Target, a putative oxidoreductase subunit from Gammaproteobacteria, possibly one domain of it: MRIPECEYAFVHWGERCHVASNGDLVQIASFGANARIANSGDNVHIIASGEDSTIVSTGVVDSIILGPGGSAALAYHDGERVRFAVAIEGENNIRAGVRYRLNEQHQFVEC
Starting binder, a 70-residue minibinder: QSASFKNPKSMELKDGAVYIYLRKNGKNYMVKATKKSLEIYRLKGDKKKLIQKYDAKDLKDLKEIDIEEQ

Folding the sequences together gives this model.
Amino acid sequence: MRIPECEYAFVHWGERCHVASNGDLVQIASFGANARIANSGDNVHIIASGEDSTIVSTGVVDSIILGPGGSAALAYHDGERVRFAVAIEGENNIRAGVRYRLNEQHQFVEC
Amino acid sequence: QSASFKNPKSMELKDGAVYIYLRKNGKNYMVKATKKSLEIYRLKGDKKKLIQKYDAKDLKDLKEIDIEEQ
Repeated sequence: MRIPECEYAFVHWGERCHVASNGDLVQIASFGANARIANSGDNVHIIASGEDSTIVSTGVVDSIILGPGGSAALAYHDGERVRFAVAIEGENNIRAGVRYRLNEQHQFVEC
Repeated sequence: QSASFKNPKSMELKDGAVYIYLRKNGKNYMVKATKKSLEIYRLKGDKKKLIQKYDAKDLKDLKEIDIEEQ
């Protein structure tokens, strides 16, 4: 499985690391437990495989992978206002190590 | 503790390791990142050769990695 061509890839190892990213066409991987990843860029792919790590995004995230205990809140526009789609590992068939994207109905689907 | 790479072709997670594939100066490279290490391989056909290795603890934040030829 491949992530499309991007301008940069970033890899982070810090435990309890706070990662702030605002670039477009960015790939982010974080191994550290309890990482906090905040994104405002578009066309971003995020792997947060550390235990209990959290993703929050106001920009368009094209895919995510969560670790055990991981979660993500991804903003989208429903045509009238901004809303957040939430993925929680272990709920609604969201699994650690699996790549998800939001479909046109703003639901997480495996990709 | 972080590393960055320009213009990756792809990134994937397999068995706890992140793989990033790069092309630089007409040559193909594979980066393998694990929880504790970063390794860079030169790819030639079906063979790979380790050309750079870092322990993750030794990397400074936002370090852009230069791939050096041998």

The site is mostly strand. Target residues Y8 to H12 form an edge that the binder's first strand, residues 2 to 6, lies along, with backbone hydrogen bonds from binder A3 to target V11 and from binder F5 to target A9. At one end, target W13 is a broad aromatic surface met by several binder residues: Q1, A3, T34, L38, A56 and L59. At the other, target E7 brings a negative charge close to the binder's N7. Beside the edge lies a largely nonpolar patch of target residues, A29, F31, I47 and I65, which the binder covers with M11, L13, V18 and A33. Target Q27 and H45 add polar character around it.

Nothing here has been measured: the structures are modelled, and each effect on binding is a computed judgment drawn from how a structure prediction model rates the interface.

Trial 1: Q1S + S4V + F5L

These three swaps enter the starting design together, all at or near the start of its first strand. The predicted effect is positive, and the trio is carried forward as the running best. Positions 1 and 5 hold the target through backbone hydrogen bonds, to W13 and A9, and both bonds survive the new side chains. At position 4, serine touches only target F10, while valine reaches Y8 as well. Binder M11, itself unchanged, picks up I28 and H45 and a backbone hydrogen bond to R99. Valine's extra nonpolar surface probably suits the two aromatic rings, but the trial doesn't separate the three swaps.

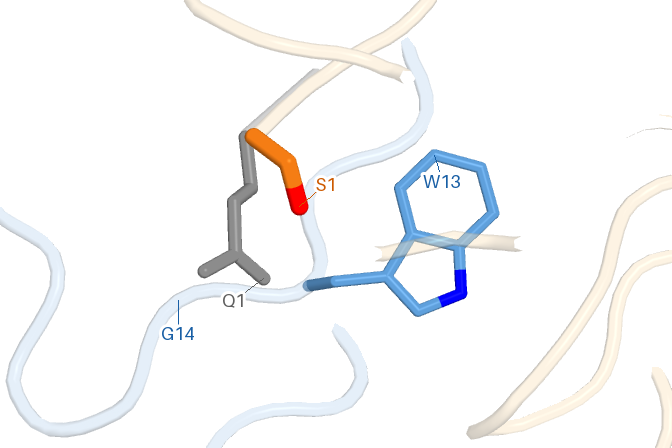
Q1S, with the old side chain in gray, the new one in orange and target residues W13 and G14 in blue. These views use one predicted model apiece and draw its polar contacts as dashes; only those that persist from model to model count as bonds in the text.

Trial 2: P8N

Position 8 is in the loop after the first strand. With asparagine there, predicted binding is far weaker, and the running best stays as it was. The proline lies against target C6, Y8, A9 and Q27 and shares a backbone hydrogen bond with C6. With asparagine, the model no longer settles on a dependable placement for the residue, so there are no new contacts to compare. A likely reason is polarity: asparagine brings an amide to a spot where proline offers a compact nonpolar surface.

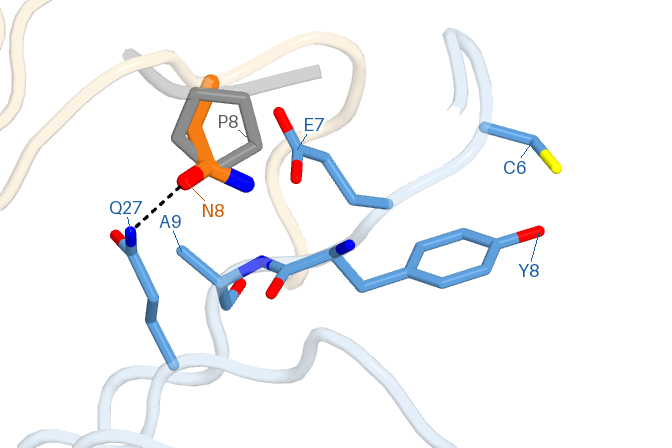
P8N, beside target residues C6, E7, Y8, A9 and Q27.

Trial 3: S2E + A33G + L62V

This set touches the first strand, the fourth strand and a late loop. It ranks lower than the running best and is dropped. Glutamate at position 2 still rests on target H12, as serine does. Glycine at 33 keeps only a trace of alanine's contact with target F31, and valine at 62 loses leucine's contact with target F10. Binder L13 gains a touch on S49. The smaller nonpolar side chains at 33 and 62 give up surface near aromatic rings, which may be part of the cost, though glutamate's share can't be told apart.

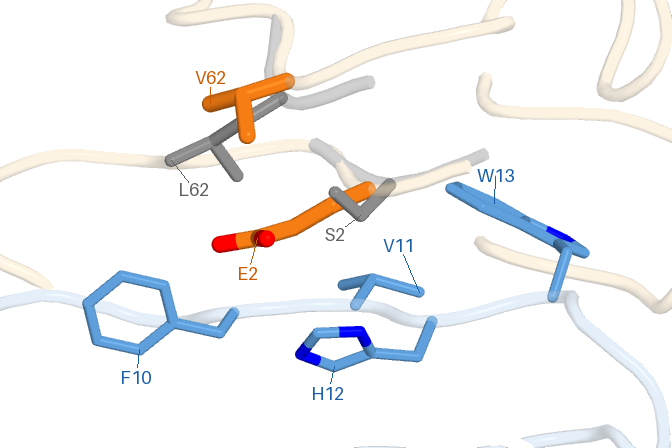
S2E and L62V, near target residues F10, V11, H12 and W13.

Trial 4: L38N

L38 sits on the fifth strand, with its side chain against target W13. Changed to asparagine, the design ranks far lower, and the running best is kept. The leucine's contact with the tryptophan is gone, and the model finds no reliable position for its replacement. The plain inference is that a nonpolar side chain suits the face of W13, and that a polar amide is a poor substitute there.

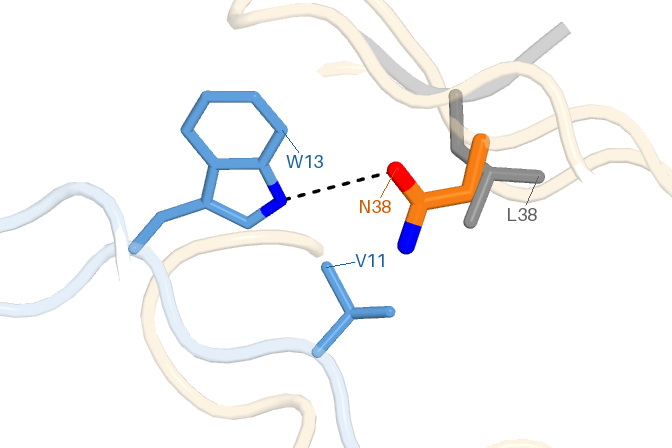
L38N, facing target residues V11 and W13.

Trial 5: P8A

The loop position 8 changes again, this time from proline to alanine. The predicted effect is positive, and alanine is carried forward. On paper it touches less: the side chain keeps A9 but gives up C6, Y8 and Q27. Its backbone, however, now bonds with the backbone of target E7 and also makes a hydrogen bond to Q27. Nearby, binder K9 forms a salt bridge with E7, and M11 reaches I46. Alanine is small and nonpolar, and it perhaps lets the loop sit closer to the target's backbone.

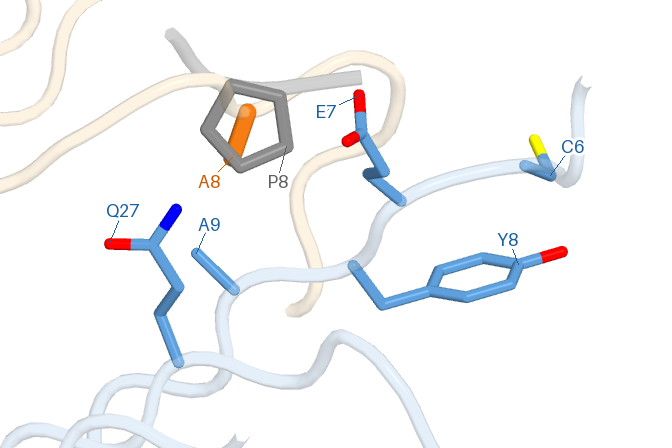
P8A, with target residues C6, E7, Y8, A9 and Q27.

Trial 6: S2K + T34S + A56P

All three positions lie near the H12 and W13 end of the site. Together the swaps give weaker predicted binding, so none is kept. The listed contacts hardly change: lysine still lies on target H12, serine 34 keeps the backbone hydrogen bond to W13, and proline 56 still meets W13. The contacts therefore don't explain the drop, and the trial can't say which swap causes it.

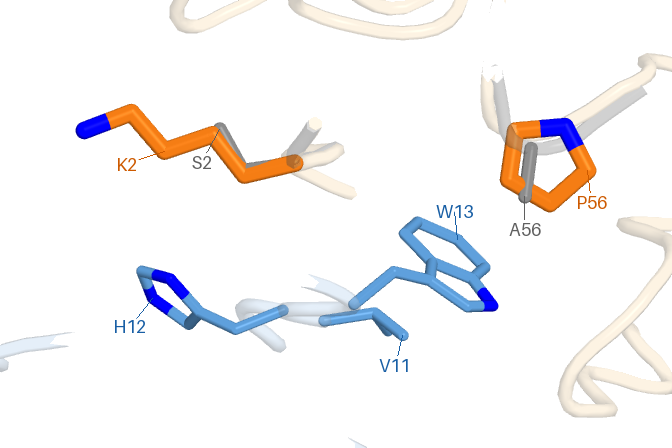
S2K and A56P, around target residues V11, H12 and W13.

Trial 7: K9L

K9 opens the second strand, where it pairs with the negative charge of target E7. Replacing it with leucine leaves predicted binding about level, and the running best keeps its lysine. Leucine can't form the salt bridge, and only glancing contact with E7 and Q27 remains. That so little follows suggests the charge pair adds little to the prediction, perhaps because it sits at a polar, exposed edge.

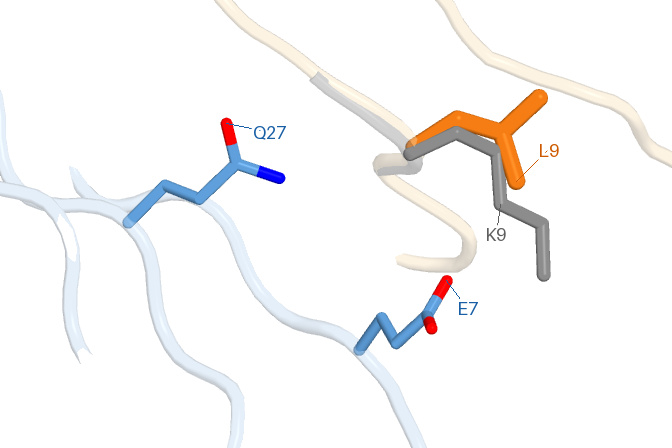
K9L, next to target residues E7 and Q27.

Trial 8: E64K

Residue 64 is in a late loop, away from the target. Turning its negative charge positive gives a negative predicted effect, and glutamate stays for now. Neither side chain has a lasting contact with the target, so the interface offers no explanation. Any influence would have to be indirect, through the binder's own fold or its overall charge.

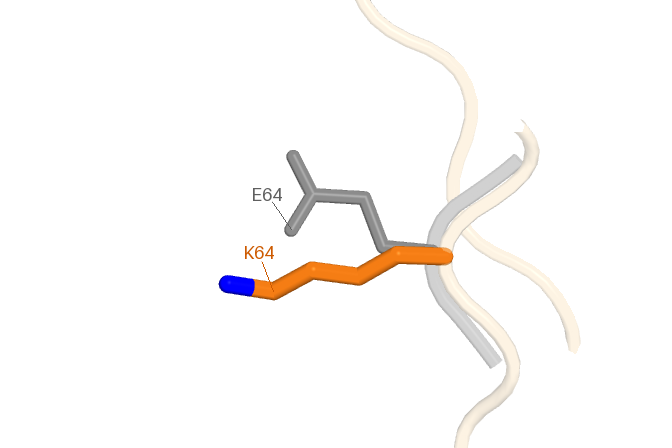
E64K, in a loop with no target residue close enough to draw.

Trial 9: L62G

Position 62 returns, now as glycine and on its own. The swap ranks higher, and glycine joins the running best. The leucine it replaces has only slight contact with target F10 and H12, and glycine has none that lasts. Losing so little costs little, but that doesn't account for a gain. One possibility is that a large nonpolar side chain, poorly covered here, is simply better absent.

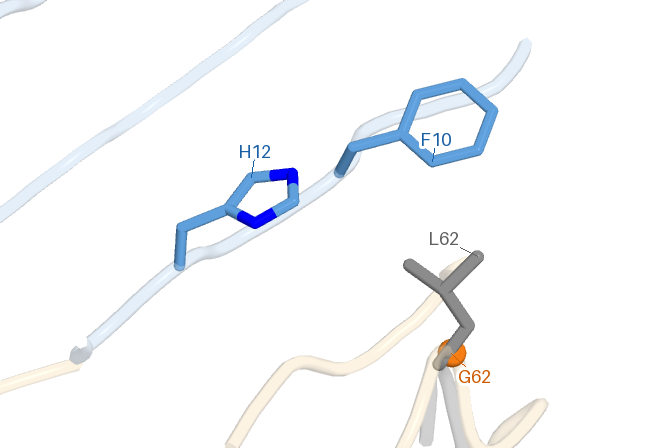
L62G, by target residues F10 and H12.

Trial 10: V18L + I20R + T34V

Two of these swaps fall on the third strand and one on the fourth. Predicted binding is far weaker, and all three are dropped. In the running best, V18 covers target A29, F31 and I47, I20 rests on A9, and T34 gives a backbone hydrogen bond to W13. After the swaps, the model places none of the three with confidence. Arginine at 20 is a plausible culprit, since it sets a long charged side chain where isoleucine meets a small nonpolar residue, but the set isn't separated.

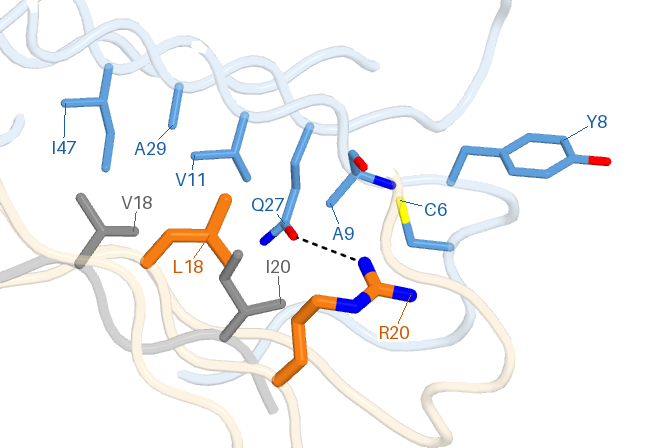
V18L and I20R, among target residues C6, Y8, A9, V11, Q27, A29 and I47.

Trial 11: V18T

Here position 18 changes alone, from valine to threonine. The design ranks about even with the running best, which stays unchanged. Threonine's contact with target A29, F31 and I47 is thinner than valine's, and binder A8 loses its backbone hydrogen bond to Q27. Threonine is close to valine in size though more polar, and the similar size may be why this swap is tolerated.

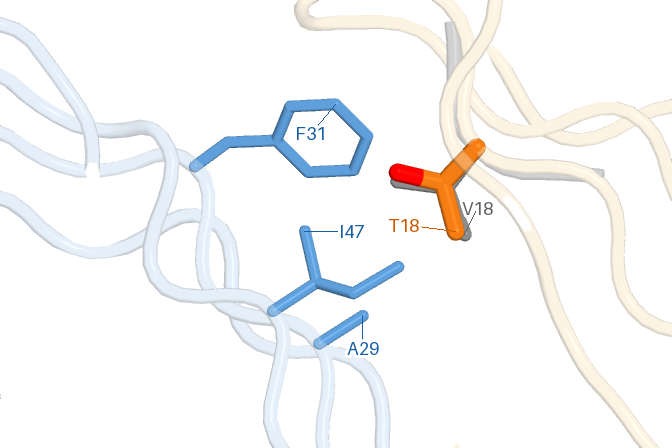
V18T, against target residues A29, F31 and I47.

Trial 12: K9E + V18I + E69D

This set pairs a charge reversal at 9 with two conservative swaps. It ranks lower, and the running best stands. Isoleucine keeps all of valine's contacts with A29, F31 and I47, and residue 69 has no steady contact before or after. At position 9 the salt bridge with target E7 disappears, leaving a backbone hydrogen bond to Q27, while A8 loses its own bond to Q27. Two negative charges near each other, glutamate 9 and target E7, are a reasonable suspect, though the grouping leaves this unproven.

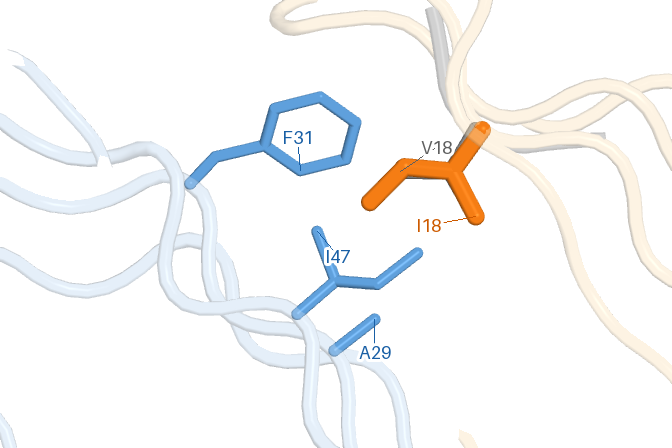
V18I, over target residues A29, F31 and I47.

Trial 13: M11R + I20E + S37K

Three charged residues arrive at once, on the second, third and fifth strands. The predicted effect is strongly negative, and none is kept. M11 is one of the binder's busiest residues, lying over target Q27, I28, H45, I46 and I47, while I20 covers A9 and S37 only grazes W13. None of the replacements gets a trustworthy placement. Charge set into largely nonpolar surroundings at 11 and 20 probably explains much of this, but the trial doesn't weigh the swaps separately.

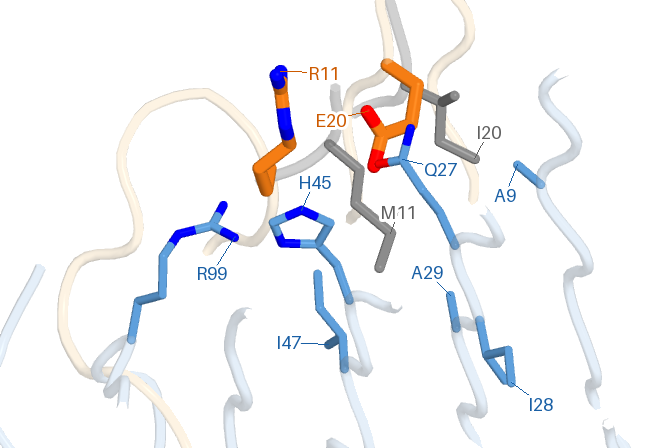
M11R and I20E, laid onto the earlier design's pose near target residues Q27, I28, A29, H45, I47, A9 and R99.

Trial 14: N7K + V18S + A56W

These swaps are spread over two loops and the third strand. The set ranks far lower and is not carried forward. It replaces N7, whose backbone pairs with target E7, V18 on the nonpolar patch, and A56 beside W13. The model is unsure where all three new residues go. Serine is smaller and more polar than valine, and tryptophan is far bulkier than alanine, so either could hurt; the result doesn't say which does.

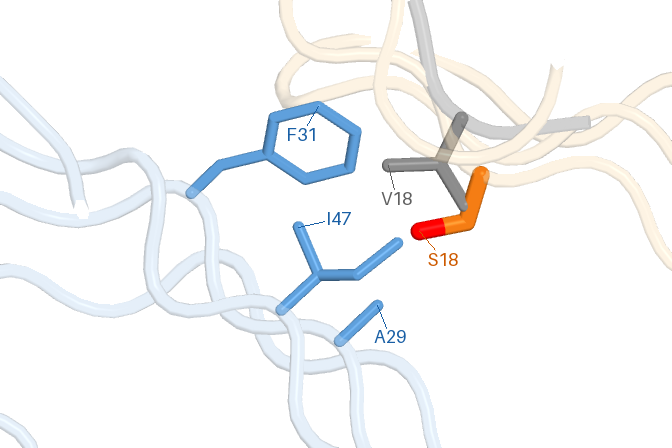
V18S, laid onto the earlier design's pose by target residues A29, F31 and I47.

Trial 15: N25K + K63Q + E64K

All three positions lie in loops off the target, and E64K is here for a second time, now with company and with glycine at 62. Predicted binding is stronger, and the three swaps become part of the running best. No lasting contact with the target exists at any of them, before or after, so the contacts don't explain the gain. As E64K alone ranks lower in its earlier background, its effect seems to depend on its surroundings.

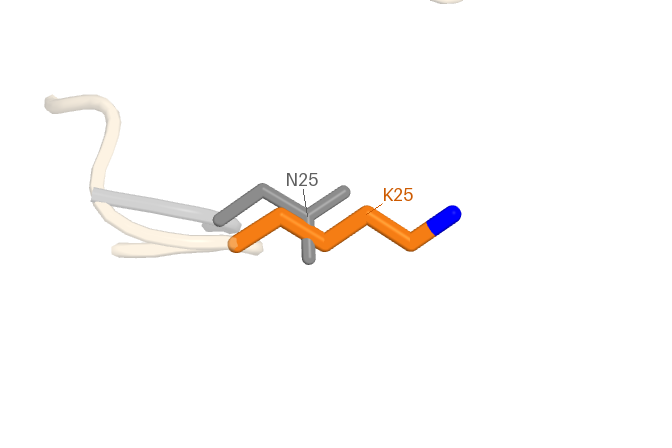
N25K, in a loop with no target residue close enough to draw.

Trial 16: N7H + K9N + S10T

Three neighbors change where the loop runs into the second strand. The predicted effect is negative, and the running best holds. Histidine 7 keeps the backbone pairing with target E7, and threonine 10 touches Q27 as lightly as serine does. Asparagine 9 loses the salt bridge with E7 and only brushes Q27. Since K9L also gives up that salt bridge at almost no predicted cost, its loss alone is unlikely to explain the drop.

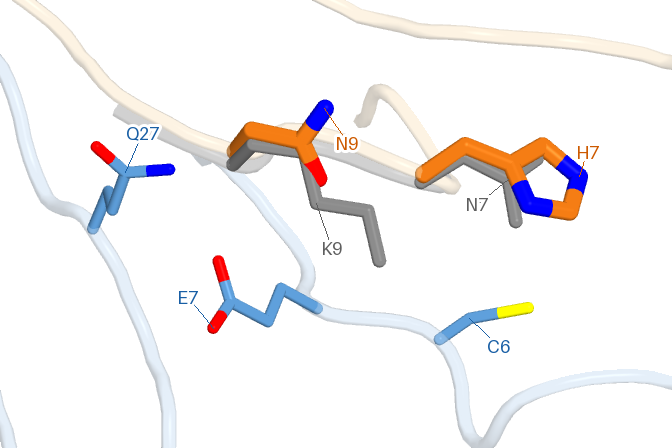
K9N and N7H, close to target residues C6, E7 and Q27.

Trial 17: A3S

A3 sits in the first strand, bonded through its backbone to target V11 and with its side chain on W13. Serine there gives far weaker predicted binding, and alanine stays. Both listed contacts survive, so they don't account for so large a fall. Serine's added hydroxyl, a polar group against a nonpolar aromatic surface, is a possible reason.

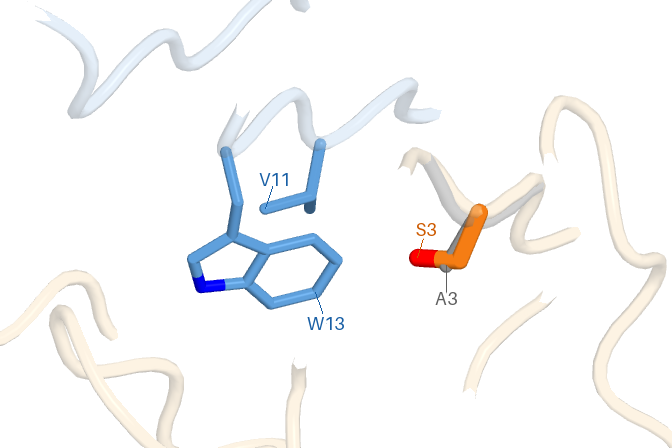
A3S, at target residues V11 and W13.

Trial 18: S2Q

At position 2, glutamine replaces serine with no other change. The variant ranks lower, and serine remains. Glutamine keeps the contact with target H12 and even adds a hydrogen bond to it. The visible gain evidently isn't enough; a longer, more flexible polar side chain may cost more to hold in place than the bond returns.

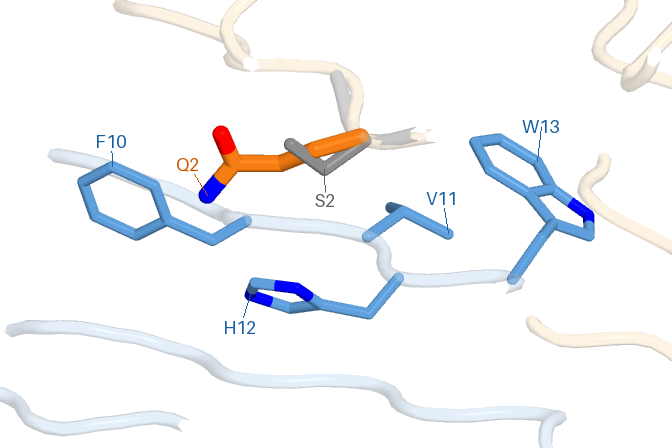
S2Q, near target residues F10, V11, H12 and W13.

Trial 19: M11I + L13F + L59F

The last set exchanges nonpolar residues for other nonpolar ones. It ranks far lower, and the running best is unchanged. Isoleucine 11 keeps Q27 and I47 but loses I28, H45 and I46. Phenylalanine 13 holds I47 and I65 and adds S49 and G97, and phenylalanine 59 still meets W13. Methionine's longer side chain probably covers this patch better than isoleucine's, though either phenylalanine could share the blame.

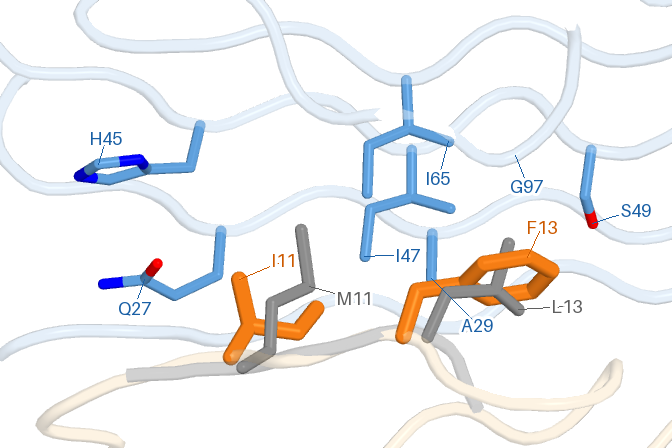
M11I and L13F, among target residues Q27, A29, H45, I47, S49, I65 and G97.

The overall best

The running best after trial 15 is the overall best. It carries Q1S, S4V, F5L, P8A, N25K, L62G, K63Q and E64K, and its predicted binding is far stronger than the starting design's.

Final binder: SSAVLKNAKSMELKDGAVYIYLRKKGKNYMVKATKKSLEIYRLKGDKKKLIQKYDAKDLKDGQKIDIEEQ

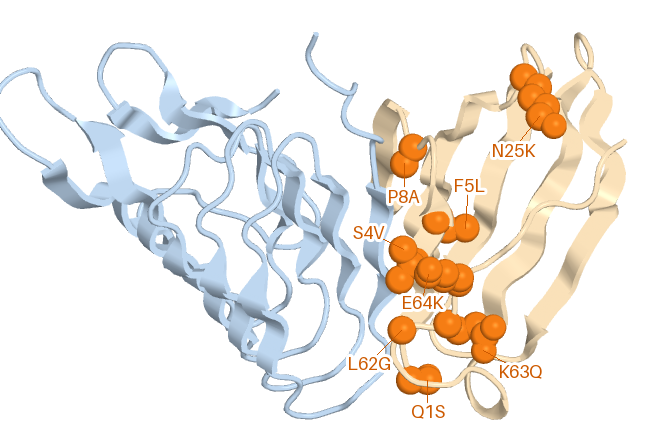
The whole final complex, target in pale blue and binder in pale orange, with the side chains that differ from the start as orange spheres.

What this target wants from a binder

The predictions favor a first strand that runs along target Y8 to H12 and keeps its backbone hydrogen bonds, with modest side chains. Position 3 favors alanine over serine beside W13. Position 2 favors serine: glutamine ranks lower alone, and glutamate and lysine rank lower in groups. Valine at 4 and leucine at 5 come with a gain, but only as part of a set.

In the loop, position 8 favors a small nonpolar residue; alanine beats proline, and asparagine does badly. At 9, lysine's salt bridge with target E7 looks optional, since leucine does about as well. Glutamate and asparagine there appear only in sets that rank lower.

Over the nonpolar patch, the predictions favor methionine at 11 and leucine at 13, with the doubt that their replacements came in groups. Position 18 accepts valine or threonine about equally; leucine, isoleucine and serine are untested alone. Isoleucine at 20 is best kept, and charge at 11 or 20 is best avoided, as the sets that bring it fare very poorly. Leucine at 38 should stay nonpolar against W13.

Away from the contacts, glycine at 62 is favored over leucine. The loop swaps at 25, 63 and 64 help as a set, for reasons the interface doesn't show, and E64K alone is a reminder to test such changes in the background where they will be used.